The starting design is a 125-residue nanobody that rests its CDR3 loop against the strands and neighbouring loops of its target, a bacterial cytoplasmic protein. All structures and binding effects described here come from computer prediction, not laboratory measurement.

Target: MSIHADPVKVAPQMYKALLENQRVRVLEARVKPGVTAPMHSHPGSVVYFLADSKAKFTFPDGKTEVIEAKAGHVMWFDHLAHSVEDLGTHEAHVLIIELKH

Starting binder: QVQLQESGGGLVQAGGSLRLSCAASGRISSDYKFGWFRQAPGKEREFVATIRWKDGYTYYTDSVKGRFTISRDNAKNTVYLQMNSLKPDDTAVYYCAAYESKLFFSVNAESYKYWGQGTQVTVSS

In silico complex, binder last:
């Protein structure tokens, strides 16, 4: 799996495109407890958390980082490639606003 | 691994000023973000201000803009919060907090891995 893989193509059960134009793509992502989204990438993006979330990110070099947020929180993420494991007790649910440039 | 120790809290009259310090021990890379949070009795911790170690970028919650200034001293591994024009509503325990990430920027308390013990600020009317 390429580290530049499109999340909508490699994990269509988890990532759905809601809106796309020349400037942004808005994704809705849902990941069930204990499930791992396979390696994929995002450009720099704003993430709006629709539910409480605890996730383990695994990067191409094998390093990991745990991300925790509550519903309603907003975070900026720089360009990244990762796999994502839901460590929470309920479904992770976020909007991802990908910036195209 | 980082340990944080706040100092500079105390009792002050409304309109007065205080300067809080947060001494950090351990290795501080350019990817660290430091923040001040506060917690009044019966309330959740709330974000006050953050500073990015790399370049000194700062961000403040609306209620303190223009009155509080977060700053850093790289040589002393210390973060400061200069609090001016204090109001009774600023009364709280103030916590220094930090996290290291190349990846994200956040003002949410859940993103901060390291926390100090807190220092009490009391503003009398």

Numbering runs sequentially along each chain rather than by an antibody scheme. The binder's Leu103 and Phe105 form backbone-to-backbone hydrogen bonds with the target's Asp78 and Trp76, respectively. Leu103 also nestles among target Phe57, Phe59, Phe77 and Leu80, while its neighbour Phe104 covers target Ile67, Met75 and Phe77.

Polar binder residues flank this core. Ser101 hydrogen-bonds to target Glu65, Ser106 rests on target Met75, Asn108 hydrogen-bonds to target His73, and Glu110 forms a salt bridge with target Lys70. Each variant is built on, and compared with, the best design so far: the working design.

## Variant 1: positions 104 and 111

With aspartate in place of Phe104 and valine in place of Ser111, the binder is predicted to hold the target far less firmly. No reliable pose emerges, so the new contacts are unknown. Ser111 only grazes target Glu68 and Met75, whereas Phe104 covers a hydrophobic patch. Putting a charge there is a plausible cost, but this variant cannot separate the mutations. Both are dropped.

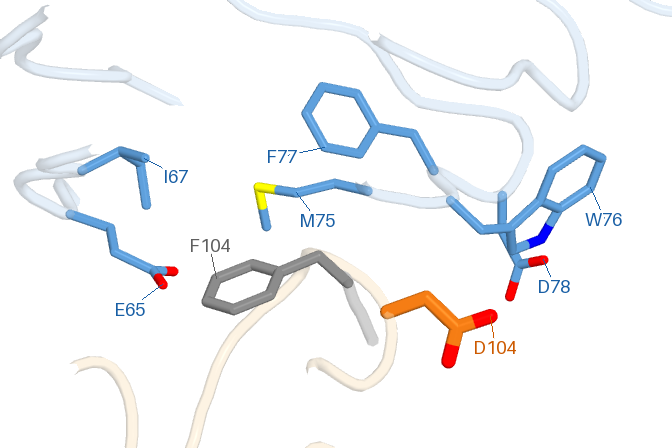
Aspartate (orange) in place of Phe104 (gray), with target residues including Ile67, Met75 and Phe77 in blue. In every panel, a dashed line is a polar contact in that particular model; a bond that most other predictions lack is treated as absent in the text.

## Variant 2: position 103

Next is isoleucine in place of Leu103. The predicted verdict: a gain. Isoleucine keeps leucine's hydrophobic partners and backbone bond, and also reaches target Glu65. Elsewhere, binder Phe105 settles against target Trp76, while binder Asn108 loses its hydrogen bond. Branching closer to the backbone may suit this strand-like stretch. This becomes the working design.

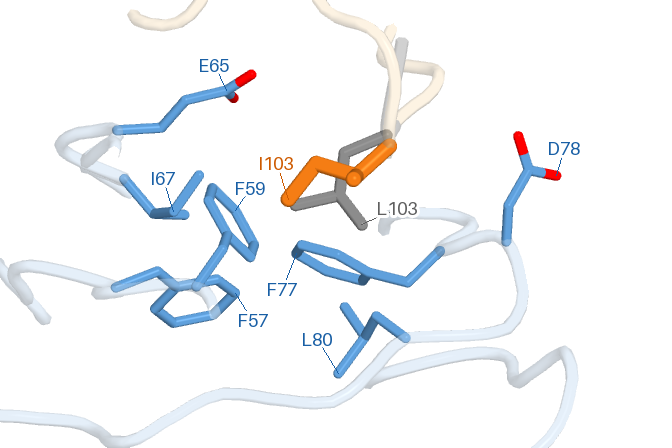
Isoleucine in place of Leu103, with target Phe57, Phe59, Glu65, Phe77 and Leu80.

## Variant 3: position 106

Bearing aspartate in place of Ser106, the binder is expected to bind far less strongly. Serine sits against target Met75, but aspartate only brushes it, and binder Glu110 loses its salt bridge to target Lys70. A charge is probably unwelcome beside methionine, and new contacts, including a salt bridge from binder Arg52 to target Asp78, do not compensate. Ser106 stays.

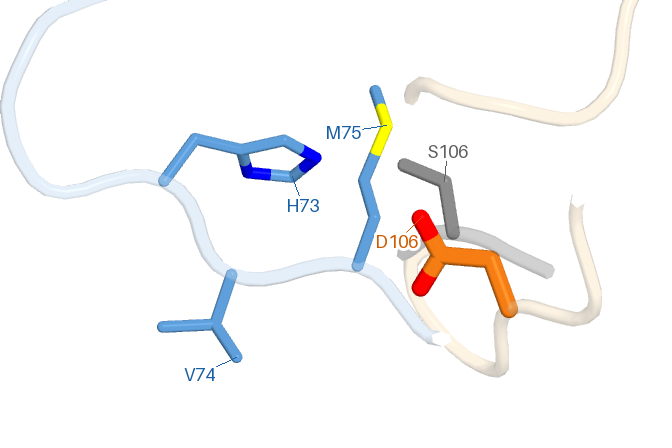
Aspartate in place of Ser106, with target His73, Val74 and Met75.

## Variant 4: position 106

Glycine in place of Ser106 is predicted to make the binder much weaker than the working design. The contact with target Met75 nearly vanishes, and binder Phe105 no longer leans on target Trp76. Being small is apparently not enough: glycine removes the side chain and may loosen the loop. The mutation is discarded.

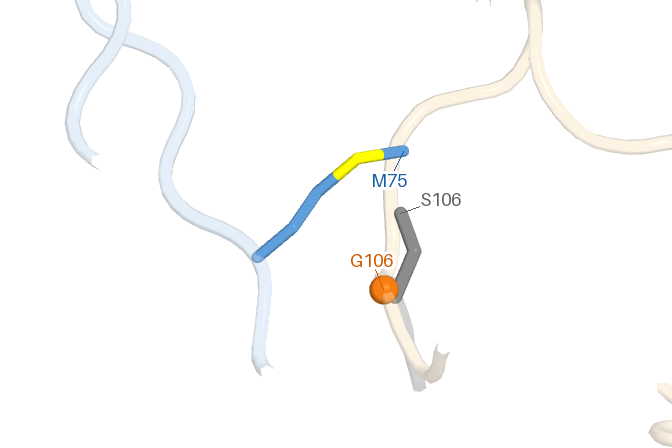
Glycine in place of Ser106, with target Met75.

## Variant 5: position 111

Introduced into the working design, valine in place of Ser111 produces a loss in modelled binding. Both residues merely skim target Glu68 and Met75, and binder Glu110 gains a contact with target His73, so the contacts do not explain the loss. It is milder than in variant 1, hinting that Asp104 contributes there. Serine remains.

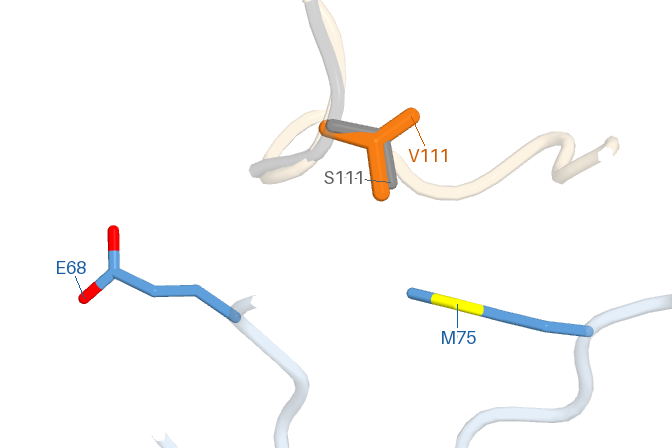
Valine in place of Ser111, with target Glu68 and Met75.

## Variant 6: positions 105 and 111

With leucine in place of Phe105 and glycine in place of Ser111, predicted binding is sharply reduced. The binder cannot be placed on the target with confidence. Losing the aromatic ring beside target Trp76 could matter, as could extra flexibility from glycine, but neither can be singled out. Neither is kept.

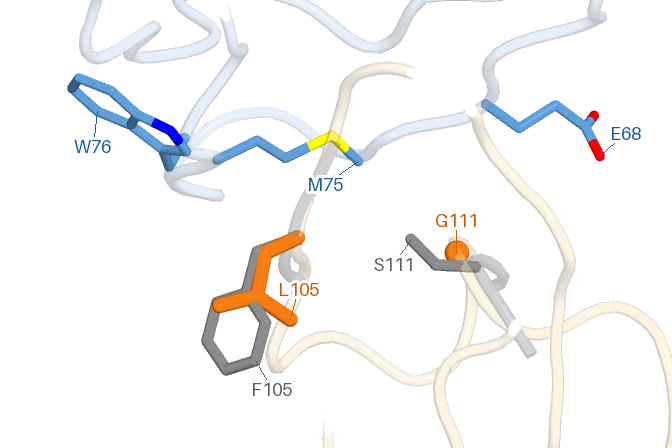
Leucine in place of Phe105 and glycine in place of Ser111, with target Glu68, Met75 and Trp76.

## Variant 7: positions 52 and 102

With lysine in place of Arg52 and arginine in place of Lys102, the modelled binder holds the target more firmly. Position 52, in CDR2, has no lasting target contact before or after. Lys102 hardly reaches the target, but Arg102 lies against target Phe59, forms a salt bridge with Asp61 and makes a backbone hydrogen bond to Glu65. Arginine's flat, charged tip suits an aromatic ring next to an acid, making it the likelier contributor, although the two mutations arrive together. Both join the working design.

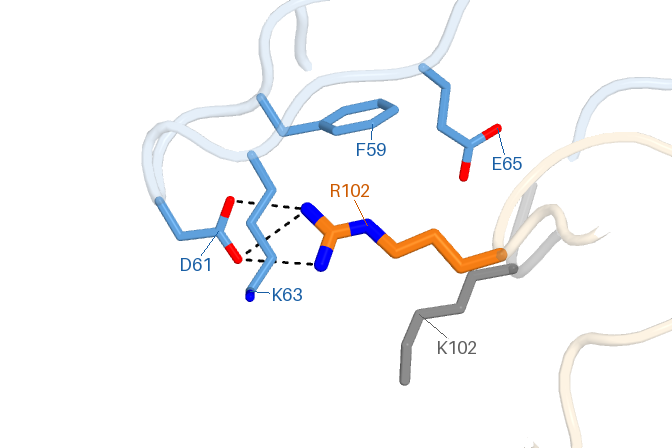
Arginine in place of Lys102, with target Phe59, Asp61, Lys63 and Glu65.

## Variant 8: position 111

For phenylalanine in place of Ser111, the computed verdict is a loss. Unlike serine, the ring presses against target Ala69, His73 and Met75. Other contacts shift too: binder Ile103 trades target Phe57 for His82, and binder Glu110 leaves target Glu68 and hydrogen-bonds to His73. The bulk may nudge the loop out of its preferred seat, and the working design is unchanged.

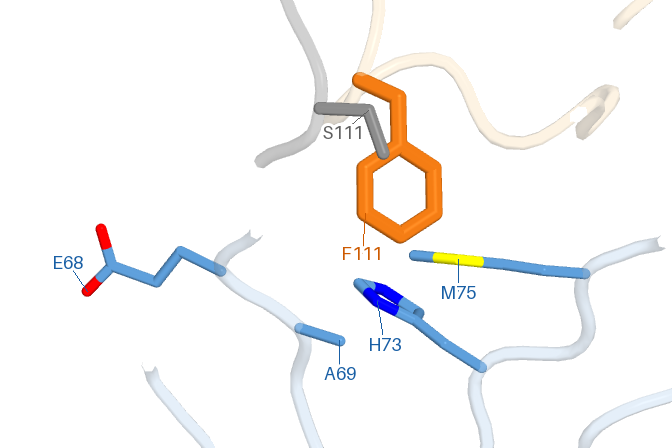
Phenylalanine in place of Ser111, with target Glu68, Ala69, His73 and Met75.

## Variant 9: position 105

Carrying isoleucine in place of Phe105, the binder is predicted to bind less strongly. Isoleucine keeps the backbone bond to target Trp76 and lies against that residue, while binder Glu110 shifts from target Glu68 to His73. These contacts offer no clear reason for the loss. Phe105 is retained.

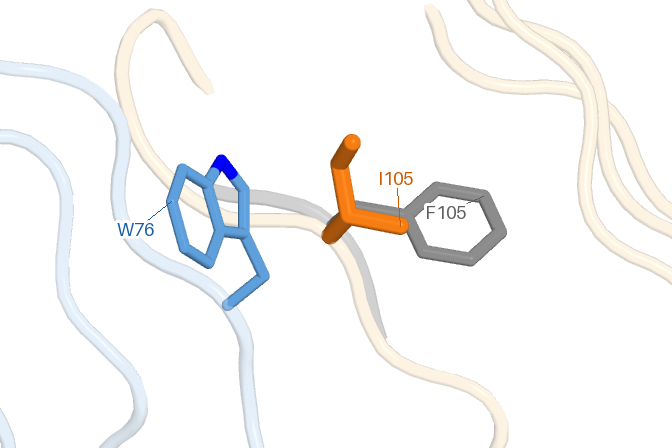
Isoleucine in place of Phe105, with target Trp76.

## Variant 10: position 108

Tyrosine in place of Asn108 is expected to make the binder stronger than the working design. Asparagine touches only target His73. Tyrosine spreads across His73, Val74 and Met75 and hydrogen-bonds to the Val74 backbone. A broad ring with a polar tip seems well matched to a strand offering both side-chain surface and an accessible backbone. Tyr108 is carried forward.

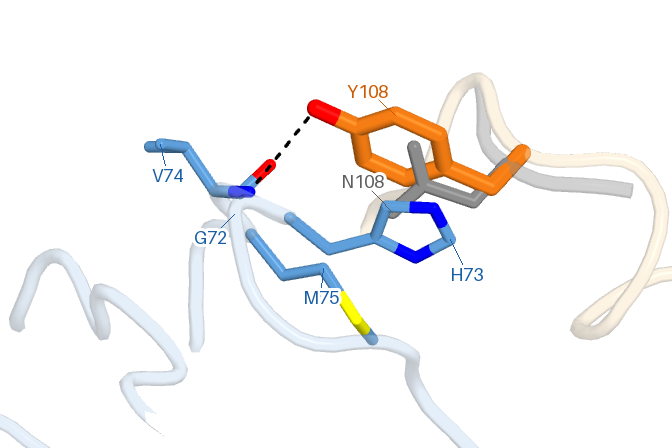
Tyrosine in place of Asn108, with target Gly72, His73, Val74 and Met75.

## Variant 11: positions 104 and 105

Introduced together, valine in place of Phe104 and isoleucine in place of Phe105 produce about no net change in predicted binding. Val104 keeps target Met75 and Phe77 but loses Ile67, and Ile105 preserves the contacts with target Trp76. A new salt bridge from binder Lys52 to target Asp78 may offset the lost packing. Smaller hydrophobic residues thus seem tolerable as a pair here, but without a gain, both phenylalanines stay.

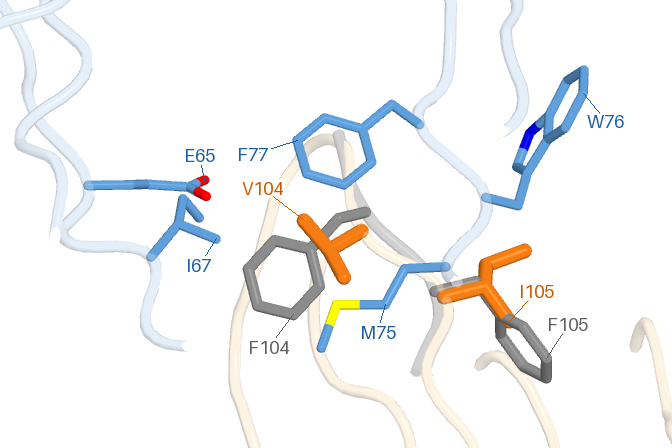
Valine in place of Phe104 and isoleucine in place of Phe105, with target Ile67, Met75, Trp76 and Phe77.

## Variant 12: position 101

With methionine in place of Ser101, computed binding is greatly reduced. Methionine lies along target Glu65 and Ile67 but gives up serine's hydrogen bond to Glu65. That acidic residue probably needs a polar partner more than a greasy cover. Ser101 stays.

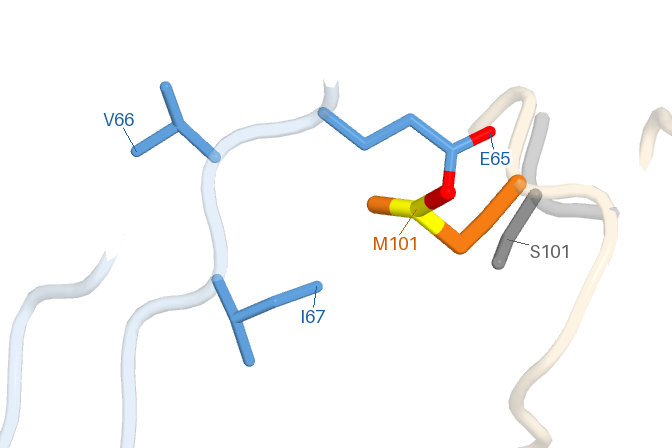
Methionine in place of Ser101, with target Glu65, Val66 and Ile67.

## Variant 13: position 111

With isoleucine in place of Ser111, the binder is predicted to hold the target less firmly. Isoleucine turns a glancing touch on target Met75 into a full contact, but binder Phe104 and Tyr108 both lose that methionine, and binder Ile103 loses target Phe57. The newcomer appears to compete for surface its neighbours already use. It is not adopted.

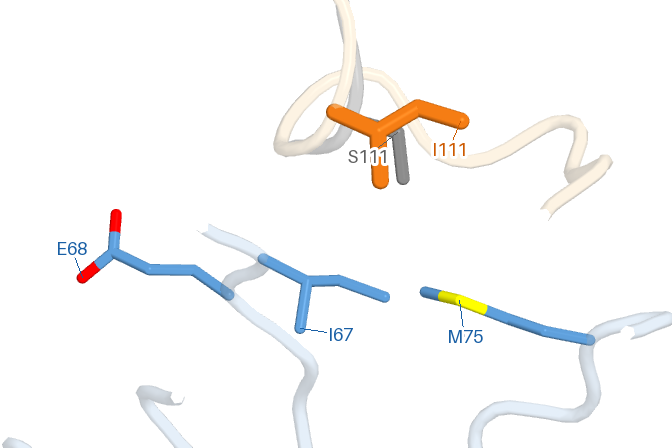
Isoleucine in place of Ser111, with target Ile67, Glu68 and Met75.

## Variant 14: position 106

Now comes arginine in place of Ser106. The predicted verdict: a large loss. Arginine still meets target Met75 and adds a hydrogen bond to the backbone of target Glu68, but binder Tyr108 no longer lies against target Val74 and Met75. The long side chain probably crowds the tyrosine. Serine is kept.

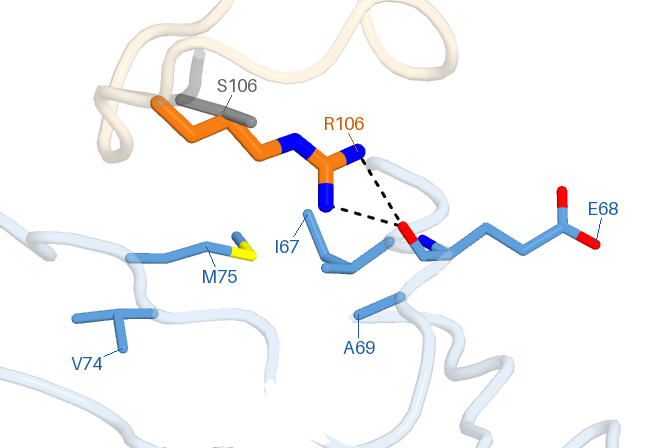
Arginine in place of Ser106, with target Glu68, Val74 and Met75.

## Variant 15: position 108

Bearing lysine in place of Tyr108, the modelled binder binds far less strongly. Lysine finds no stable partner, giving up the hold on target His73, Val74 and Met75. Binder Ser106 also slips off target Met75, and added contacts at binder Lys52 and Ile103 do not make up the difference. A flexible, charged chain seems a poor substitute for the ring, and Tyr108 remains.

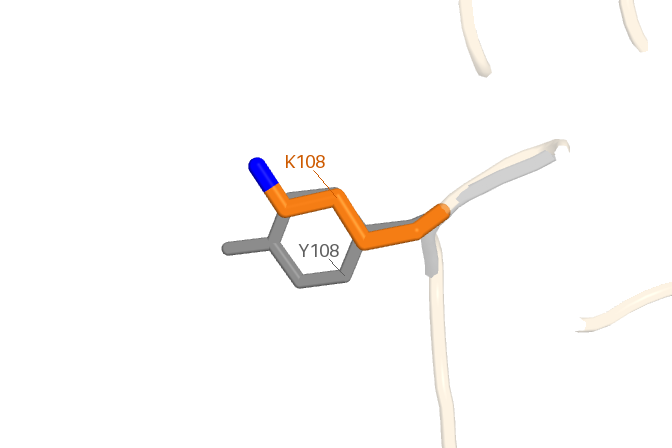
Lysine in place of Tyr108, with the old binder laid onto the new pose and no target residue near enough to draw.

## Variant 16: position 31

Tyrosine in place of Asp31 is predicted to render the binder stronger than the working design. This position is in CDR1, and neither residue makes a consistent contact with the target, so the interface does not explain the gain. Tyr31 enters the working design.

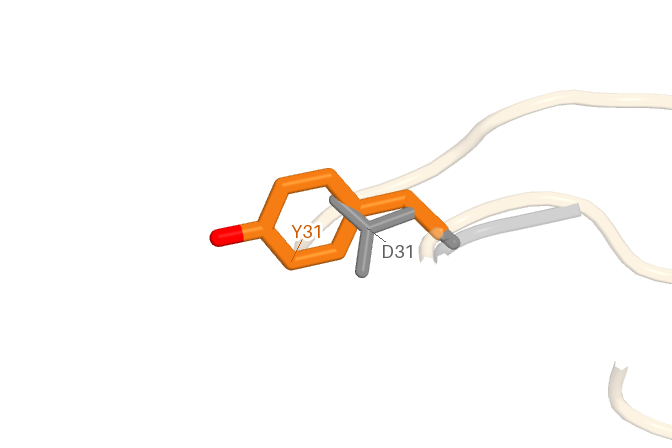
Tyrosine in place of Asp31, with no target residue near enough to draw.

## Variant 17: position 102

Introduced into the working design, lysine in place of Arg102 produces a loss in computed binding. Arginine here lies against target Phe59, Lys63 and Leu80, with its salt bridge to Asp61 and backbone bond to Glu65. Lysine only skims target Glu65 and Asp78. This reversal isolates one half of variant 7 and suggests that arginine's shape and reach matter beyond its charge, even with the target's positive Lys63 close by. Arg102 stays.

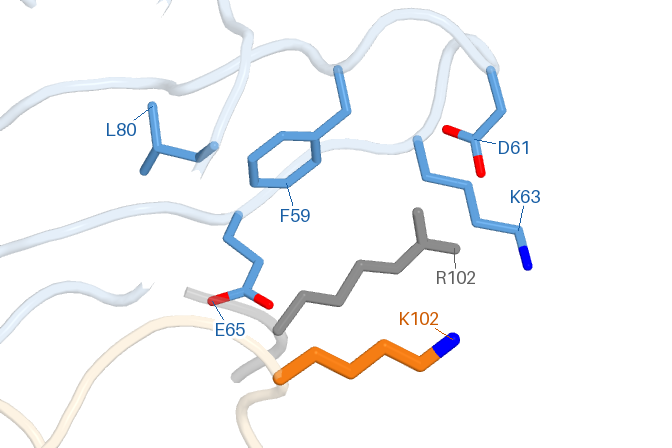
Lysine in place of Arg102, with target Phe59, Asp61, Lys63, Glu65 and Leu80.

## Variant 18: position 108

With glutamate in place of Tyr108, binding is expected to be greatly reduced. Like lysine, glutamate fails to engage target His73, Val74 and Met75. Contacts rearrange elsewhere, with binder Arg102 leaving target Leu80 and binder Lys52 pairing with target Asp78. Since both charges fare badly, the missing tyrosine contacts are the likely common cause. The mutation is dropped.

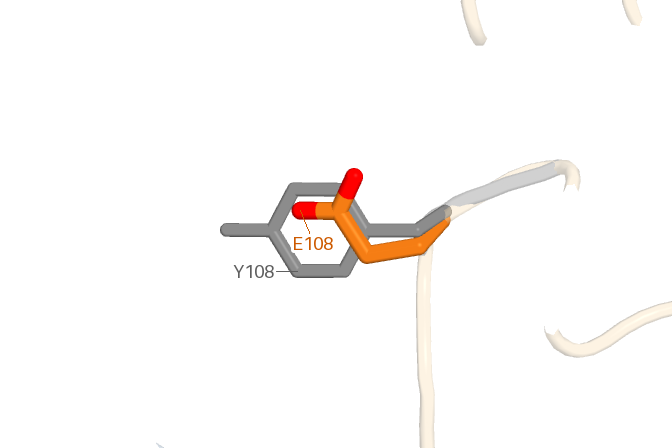
Glutamate in place of Tyr108, with the old binder laid onto the new pose and no target residue near enough to draw.

## What this target wants

The best design overall is variant 16, which carries Tyr31, Lys52, Arg102, Ile103 and Tyr108. It is predicted to bind far better than the start, with a confidently modelled interface.

Final binder: QVQLQESGGGLVQAGGSLRLSCAASGRISSYYKFGWFRQAPGKEREFVATIKWKDGYTYYTDSVKGRFTISRDNAKNTVYLQMNSLKPDDTAVYYCAAYESRIFFSVYAESYKYWGQGTQVTVSS

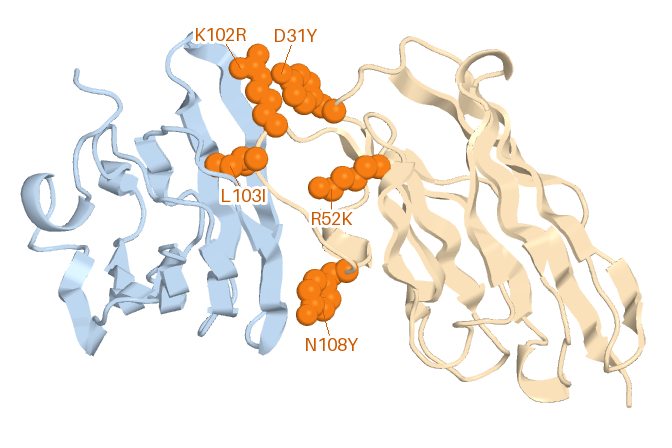
The whole final complex, with the target pale blue, the binder pale orange and the side chains that differ from the start as orange spheres.

The predictions favor a CDR3 that pairs its backbone with target Trp76 and Asp78 and presents hydrophobic side chains at binder positions 103 to 105. Isoleucine is preferred to leucine at 103. Phenylalanine serves at 104 and 105, though a valine and isoleucine pair does about as well. On either side, the binder benefits from Arg102 reaching target Phe59 and Asp61, and from Tyr108 spanning target His73 to Met75. Outside CDR3, Tyr31 is favored for no visible reason, and Lys52 is never tested alone.

The predictions also favor keeping the binder's small, polar serines at 101, 106 and 111. The changes to avoid are methionine at 101, glycine or a charge at 106, either charge at 108, larger hydrophobic residues at 111, and probably a charge at 104. Around target Met75 especially, an added contact seems to be a poor trade when it displaces those the loop already makes.